Designing a nanobody against a Chitinophagaceae sulfurtransferase

The target is a sulfurtransferase, or possibly one domain of it, from the bacterial family Chitinophagaceae.

Target sequence: MISLIKQLFGSKTDLEMILKNGAVILDVRTKNEYDAGHIQHSRHVPLDIIRQQLNQLKKLNKPIITVCRSGSRSAIAKSLLQNAGIEAYNGGSWITFKNKYGIK

Starting nanobody: QVQLQESGGGLVQPGGSLRLSCAASGSLGNILYIGWYRQDPGKGRELVALILGKSFLLYAGSVKGRFTISRDNAKNTVYLEMSSLKPEDTAVYYCNADVFRSGDDETDFWGQGTQVTVSS

The target's site combines helix residues (Asn32, Glu33, Arg51, Ser72, Arg73, Ala75, Ile76, Ser79, Leu80, Asn83) with loop residues (Thr30, Leu47, Asp48, Arg69). Numbering runs sequentially along each chain, without an antibody scheme.

All structures and binding outcomes here come from computation, not measurement. Each candidate changes the working design, the best nanobody so far, and is compared with it.

What does L32R/E106D do to the starting nanobody?

Prediction: It binds about equally well and is not kept. In CDR1, Arg32 trades leucine's packing on target Leu47, Asp48 and Arg73 for a salt bridge to Asp48. In CDR3, Asp106 retains glutamate's salt bridge to target Arg73 and adds packing on Arg69.

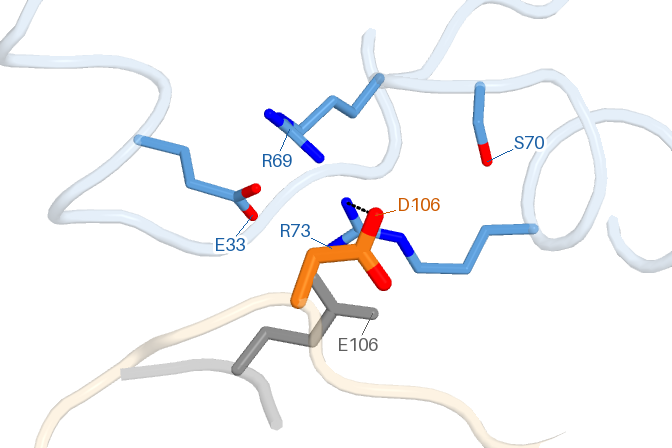
E106D beside target Glu33, Arg69, Ser70 and Arg73, with the old side chain gray, the new one orange and target residues blue. Only one of the repeated predictions is pictured each time, with dashes for its possible hydrogen bonds; the text follows the consensus of the predictions, so the two can differ.

How does L32T/L58I/D108F fare?

Prediction: It is expected to bind far worse, with no reliable pose. The changes disturb Leu32's packing, CDR2 Leu58's fit against target Ile76, Ser79 and Leu80, and CDR3 Asp108's salt bridge to target Arg69. Any could be responsible.

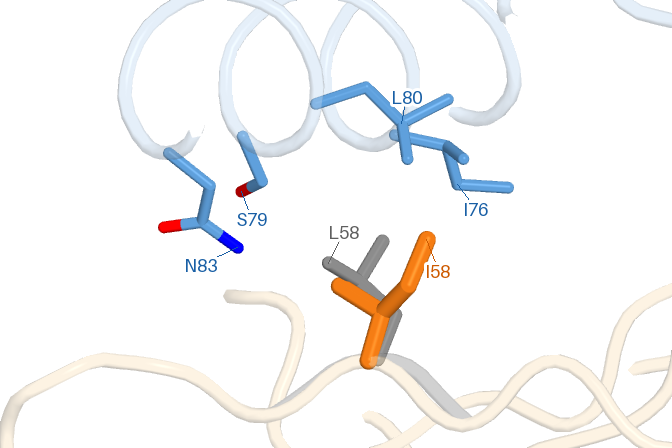
L58I, overlaid on the earlier pose, near target Ile76, Ser79, Leu80 and Asn83.

What follows from I31L/D104G/D105Y?

Prediction: Modelled binding is far worse, and the pose is uncertain. Binder Ile31 (CDR1) and Asp105 (CDR3) have no stable contacts to lose, whereas Asp104 packs on target Asn32 and hydrogen-bonds through its backbone to Thr30.

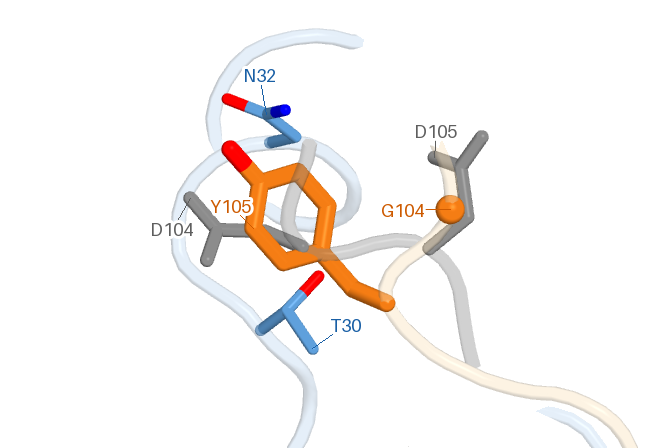
D104G and D105Y, overlaid on the earlier pose, near target Thr30 and Asn32.

And D104G/D105Y alone?

Prediction: This too is predicted to bind far worse, without a dependable pose, so I31L is not needed for the loss. Replacing both aspartates may reshape CDR3 or remove useful negative charge.

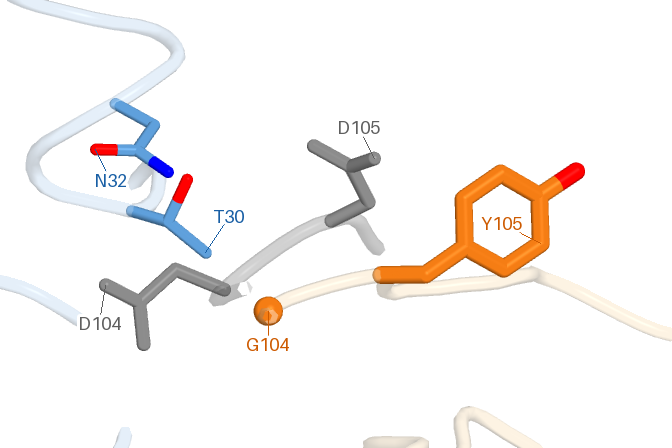
D104G and D105Y near target Thr30 and Asn32, placed on the earlier pose.

What about G53Y/E106D?

Prediction: It is expected to bind worse and cannot be placed confidently. Since Asp106 is tolerated alongside Arg32, suspicion falls on Tyr53. Gly53 makes no steady contact, but CDR2 may need its smallness or flexibility.

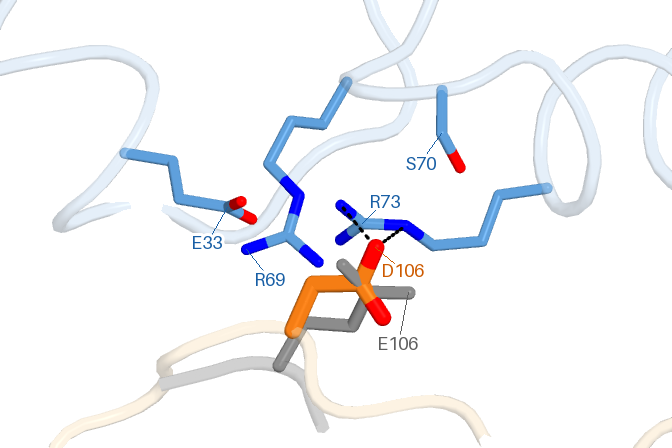
E106D near target Glu33, Arg69, Ser70 and Arg73.

What is the effect of L50V/F100I?

Prediction: This candidate is predicted to bind far better and becomes the working design. CDR2 Val50 packs on target Ile76 as leucine does, while CDR3 Ile100 gives up phenylalanine's contact with target Asp48. Contacts do not explain the gain, and neither change can be credited separately.

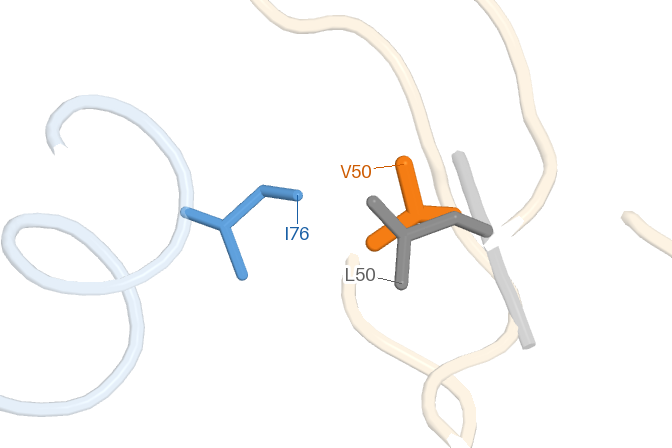
L50V beside target Ile76.

How does D98I compare?

Prediction: Computed binding is worse. In the working design, CDR3 Asp98 forms a salt bridge with target Arg73; isoleucine only packs against it. Binder Leu32 also loses its contacts, although Tyr33 gains target Leu47 and Leu52 gains target Ile76. The lost charge pairing probably contributes.

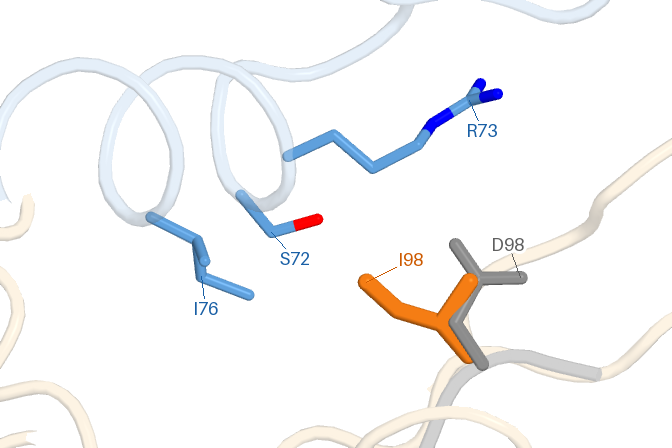
D98I near target Ser72, Arg73 and Ile76.

What happens with Y33K/F56W/N96F?

Prediction: It is predicted to bind far worse, with no trustworthy pose. Lysine puts a charge where CDR1 Tyr33 covers hydrophobic target Ile76. Tryptophan enlarges CDR2 Phe56, which rests on target Arg51 and Leu80, and phenylalanine adds bulk where CDR3 Asn96 grazes target Ser72.

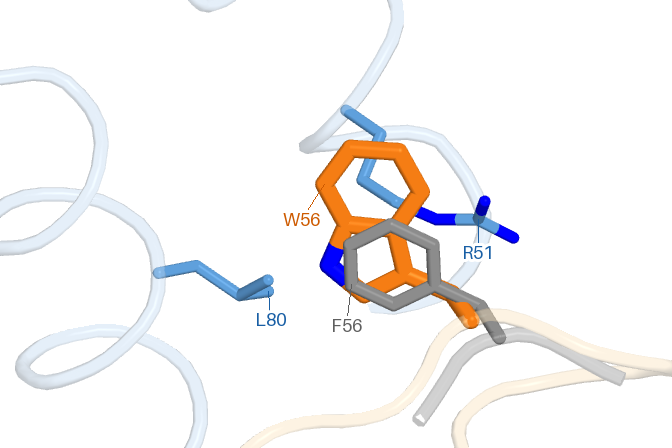
F56W, overlaid on the earlier pose, near target Arg51 and Leu80.

Where does Y33V/V50L/F56I lead?

Prediction: Expected binding is far worse, and no clear pose emerges. Position 50 reverts to leucine, while smaller side chains replace the rings against target Ile76 (Tyr33) and target Arg51 and Leu80 (Phe56), perhaps leaving that surface poorly covered.

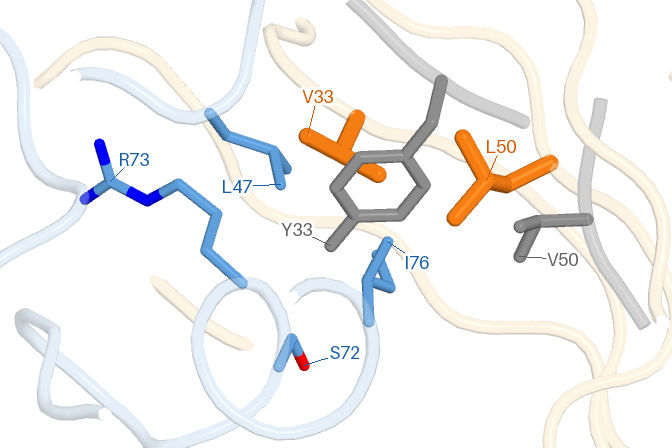
Y33V and V50L near target Leu47, Ser72, Arg73 and Ile76.

How does V50I/L58F/D98E perform?

Prediction: It is modelled to bind far worse, in a shifted pose. Glu98 keeps the salt bridge to target Arg73 and adds a hydrogen bond to Ser70, and Ile50 still touches target Ile76. However, Phe58 loses target Ser79, Tyr33 leaves Ile76, and Leu32 leaves target Leu47 and Asp48. New contacts elsewhere apparently cannot compensate.

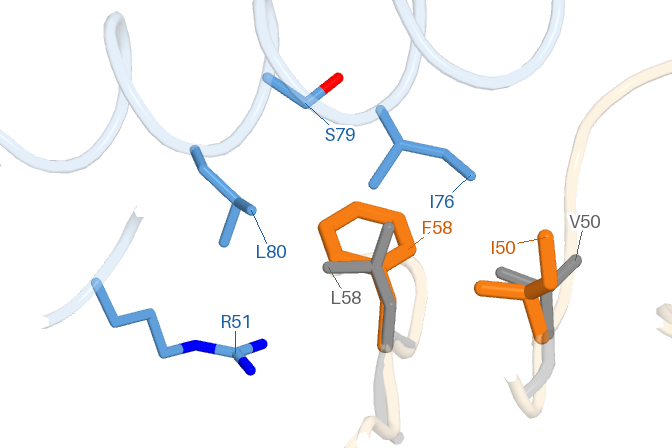
L58F and V50I near target Arg51, Ile76, Ser79 and Leu80, with the old binder overlaid on the new pose.

What does E106D do by itself?

Prediction: It is predicted to bind better and is carried forward. Asp106 keeps the salt bridges that glutamate now makes with target Arg69 and Arg73, and adds a backbone hydrogen bond to Arg69. The shorter acid may seat the loop more snugly, though it remains near the like-charged target Glu33.

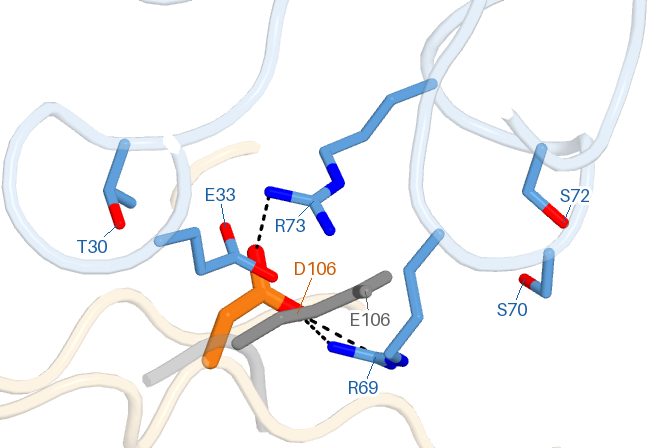
E106D among target Thr30, Glu33, Arg69, Ser70, Ser72 and Arg73.

What comes of L52E/F56W/D106P?

Prediction: Computed binding is far worse, and the nanobody shifts. CDR2 Glu52 swaps leucine's packing on target Leu47 and Leu80 for a salt bridge to Arg51, and Trp56 loses Leu80. Pro106 touches target Thr30 and Glu33 but cannot form salt bridges. Framework Tyr37 also loses its hydrogen bond to target Ser72.

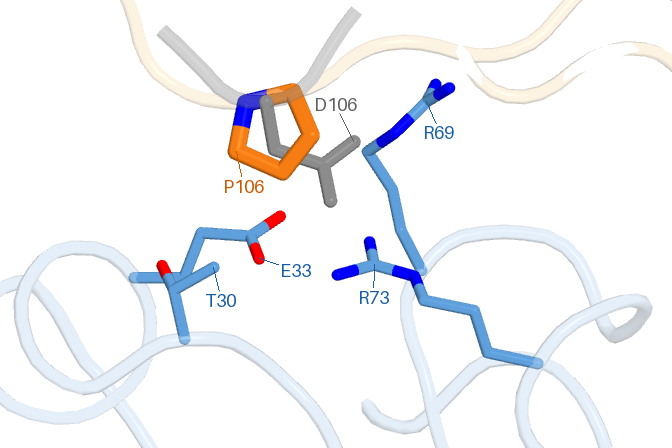
D106P near target Thr30, Glu33, Arg69 and Arg73.

How about F56Y/N96T/D104G?

Prediction: This candidate is expected to bind better and becomes the working design. Tyr56 preserves the packing on target Arg51 and Leu80, and Thr96 drops a marginal contact with target Ser72. Gly104 makes a backbone hydrogen bond to target Thr30, which Asp104 by now only brushes. Credit cannot be divided, but tolerance of glycine here casts suspicion on D105Y in the earlier losses.

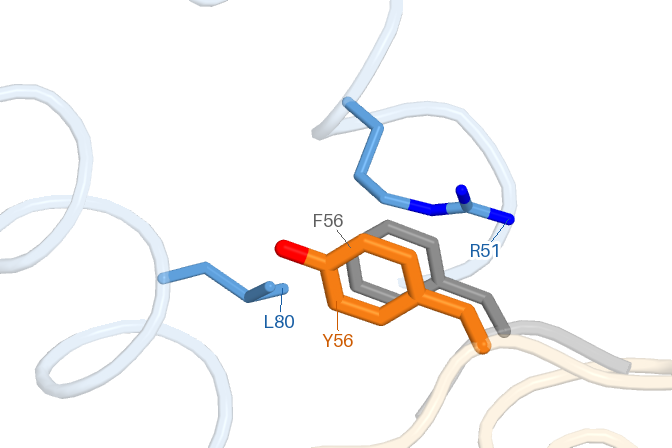
F56Y beside target Arg51 and Leu80.

What results from Y33E/D98Q?

Prediction: Modelled binding is far worse, with the pose unresolved. Glutamate replaces a ring lying on target Leu47 and Ile76, a poor setting for a charge. Glutamine removes the acid near target Arg73, though Asp98 now makes only slight contact there.

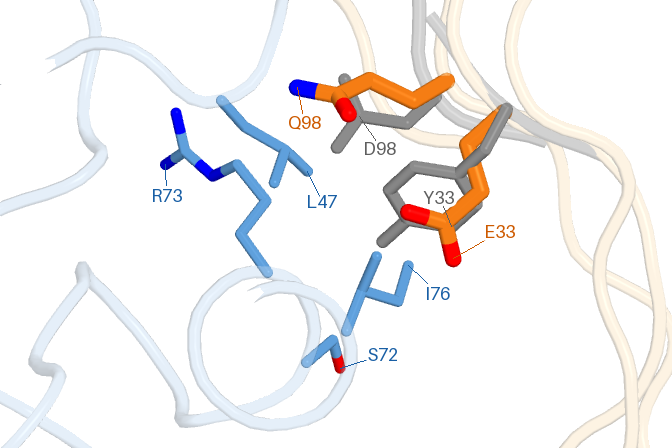
Y33E and D98Q, overlaid on the earlier pose, near target Leu47, Ser72, Arg73 and Ile76.

What does L32F/L52M/G104R bring?

Prediction: It is predicted to bind far worse. Phe32 loses target Arg73, Met52 exchanges target Leu47 for Ile76, and Arg104 forfeits the hydrogen bond to target Thr30. The larger or longer side chains may fit less closely.

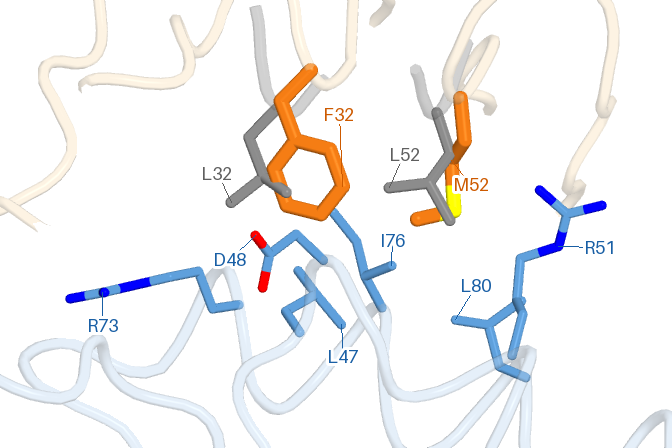
L32F and L52M near target Leu47, Asp48, Arg51, Arg73, Ile76 and Leu80.

How does Y56W/L58Y/D98Y turn out?

Prediction: Expected binding is far worse, and the placement is unreliable. Bigger side chains at 56 and 58 may crowd the area around target Leu80, while Tyr98 removes negative charge near target Arg73.

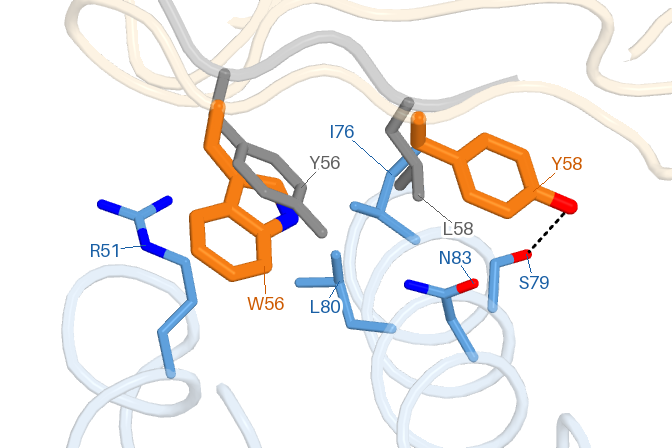
L58Y and Y56W, overlaid on the earlier pose, near target Arg51, Ile76, Ser79, Leu80 and Asn83.

What about G104T/D106W?

Prediction: It is computed to bind worse. Thr104 loses the hydrogen bond to target Thr30 and only skims Asn32. Trp106 packs on target Thr30 but gives up the salt bridge to Arg73, suggesting that bulk is no substitute for the acid.

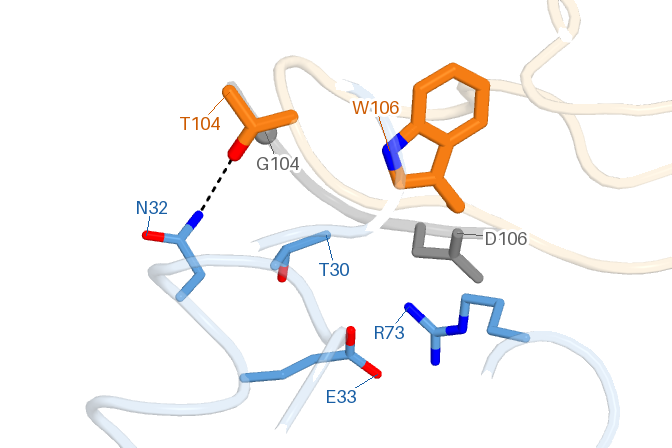
D106W and G104T near target Thr30, Asn32, Glu33 and Arg73.

What does L58F do alone?

Prediction: This single change is predicted to bind far worse. Phe58 keeps target Ser79 and Leu80 but loses Ile76. A rigid ring seems to fit this helix surface less well than leucine, which may also explain part of the earlier losses with aromatics here.

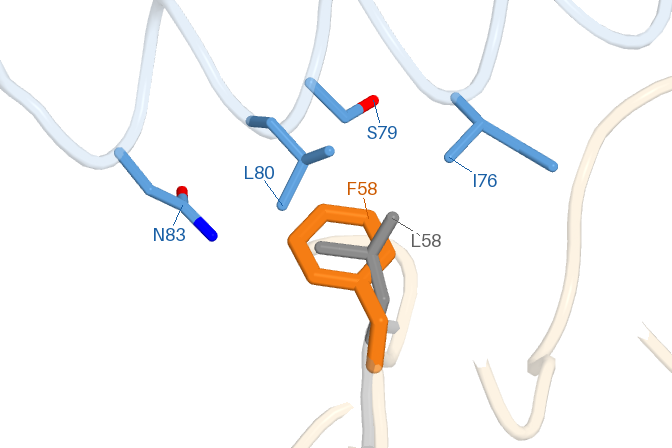
L58F near target Ile76, Ser79, Leu80 and Asn83.

And G104A?

Prediction: Modelled binding is essentially unchanged, so Gly104 stays. Alanine retains the backbone hydrogen bond to target Thr30 and adds packing on Asn32, so a methyl group appears to fit.

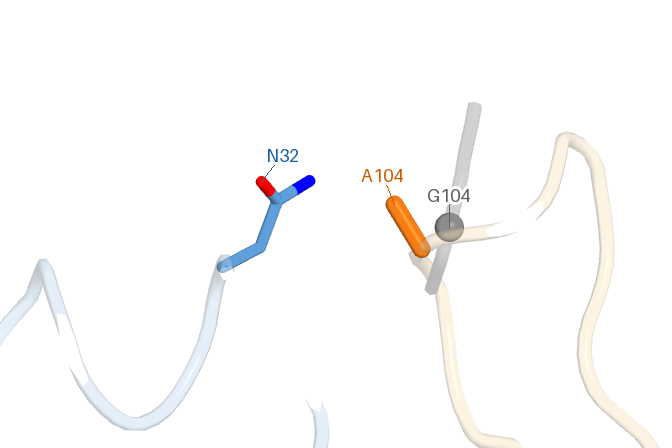
G104A beside target Asn32.

The best design overall carries L50V/F56Y/N96T/F100I/D104G/E106D. It is predicted to bind far better than the start, with a confidently modelled interface.

Final nanobody: QVQLQESGGGLVQPGGSLRLSCAASGSLGNILYIGWYRQDPGKGRELVAVILGKSYLLYAGSVKGRFTISRDNAKNTVYLEMSSLKPEDTAVYYCTADVIRSGGDDTDFWGQGTQVTVSS

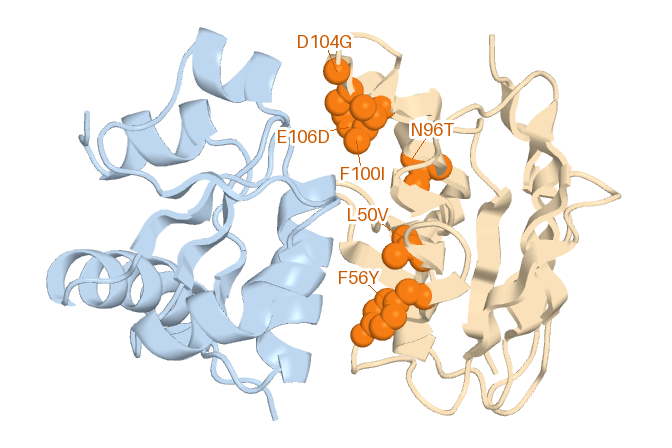
The final complex, with the target pale blue, the binder pale orange and side chains that differ from the start as orange spheres.

The predictions favor close hydrophobic cover of target Leu47, Ile76 and Leu80, supplied by binder Leu32, Tyr33, Val50, Leu52, Leu58 and framework Leu47. Leucine at 58 has the most direct support. Binder position 56 suits tyrosine or phenylalanine against target Arg51 and Leu80, and framework Tyr37 hydrogen-bonds to the backbone of target Ser72.

In CDR3, the predictions favor aspartate at 106 to pair with target Arg73, and keeping Asp98 nearby. Glycine or alanine suits position 104, where the backbone bonds to target Thr30, beside Gly103's bond to target Asn32.

They disfavor phenylalanine at binder position 58 and isoleucine at 98. Charges at 33 or 52, tryptophan at 56, tyrosine at 53 or 105, and loss of the acid at 106 also look best avoided, though these appear only in combination with other changes.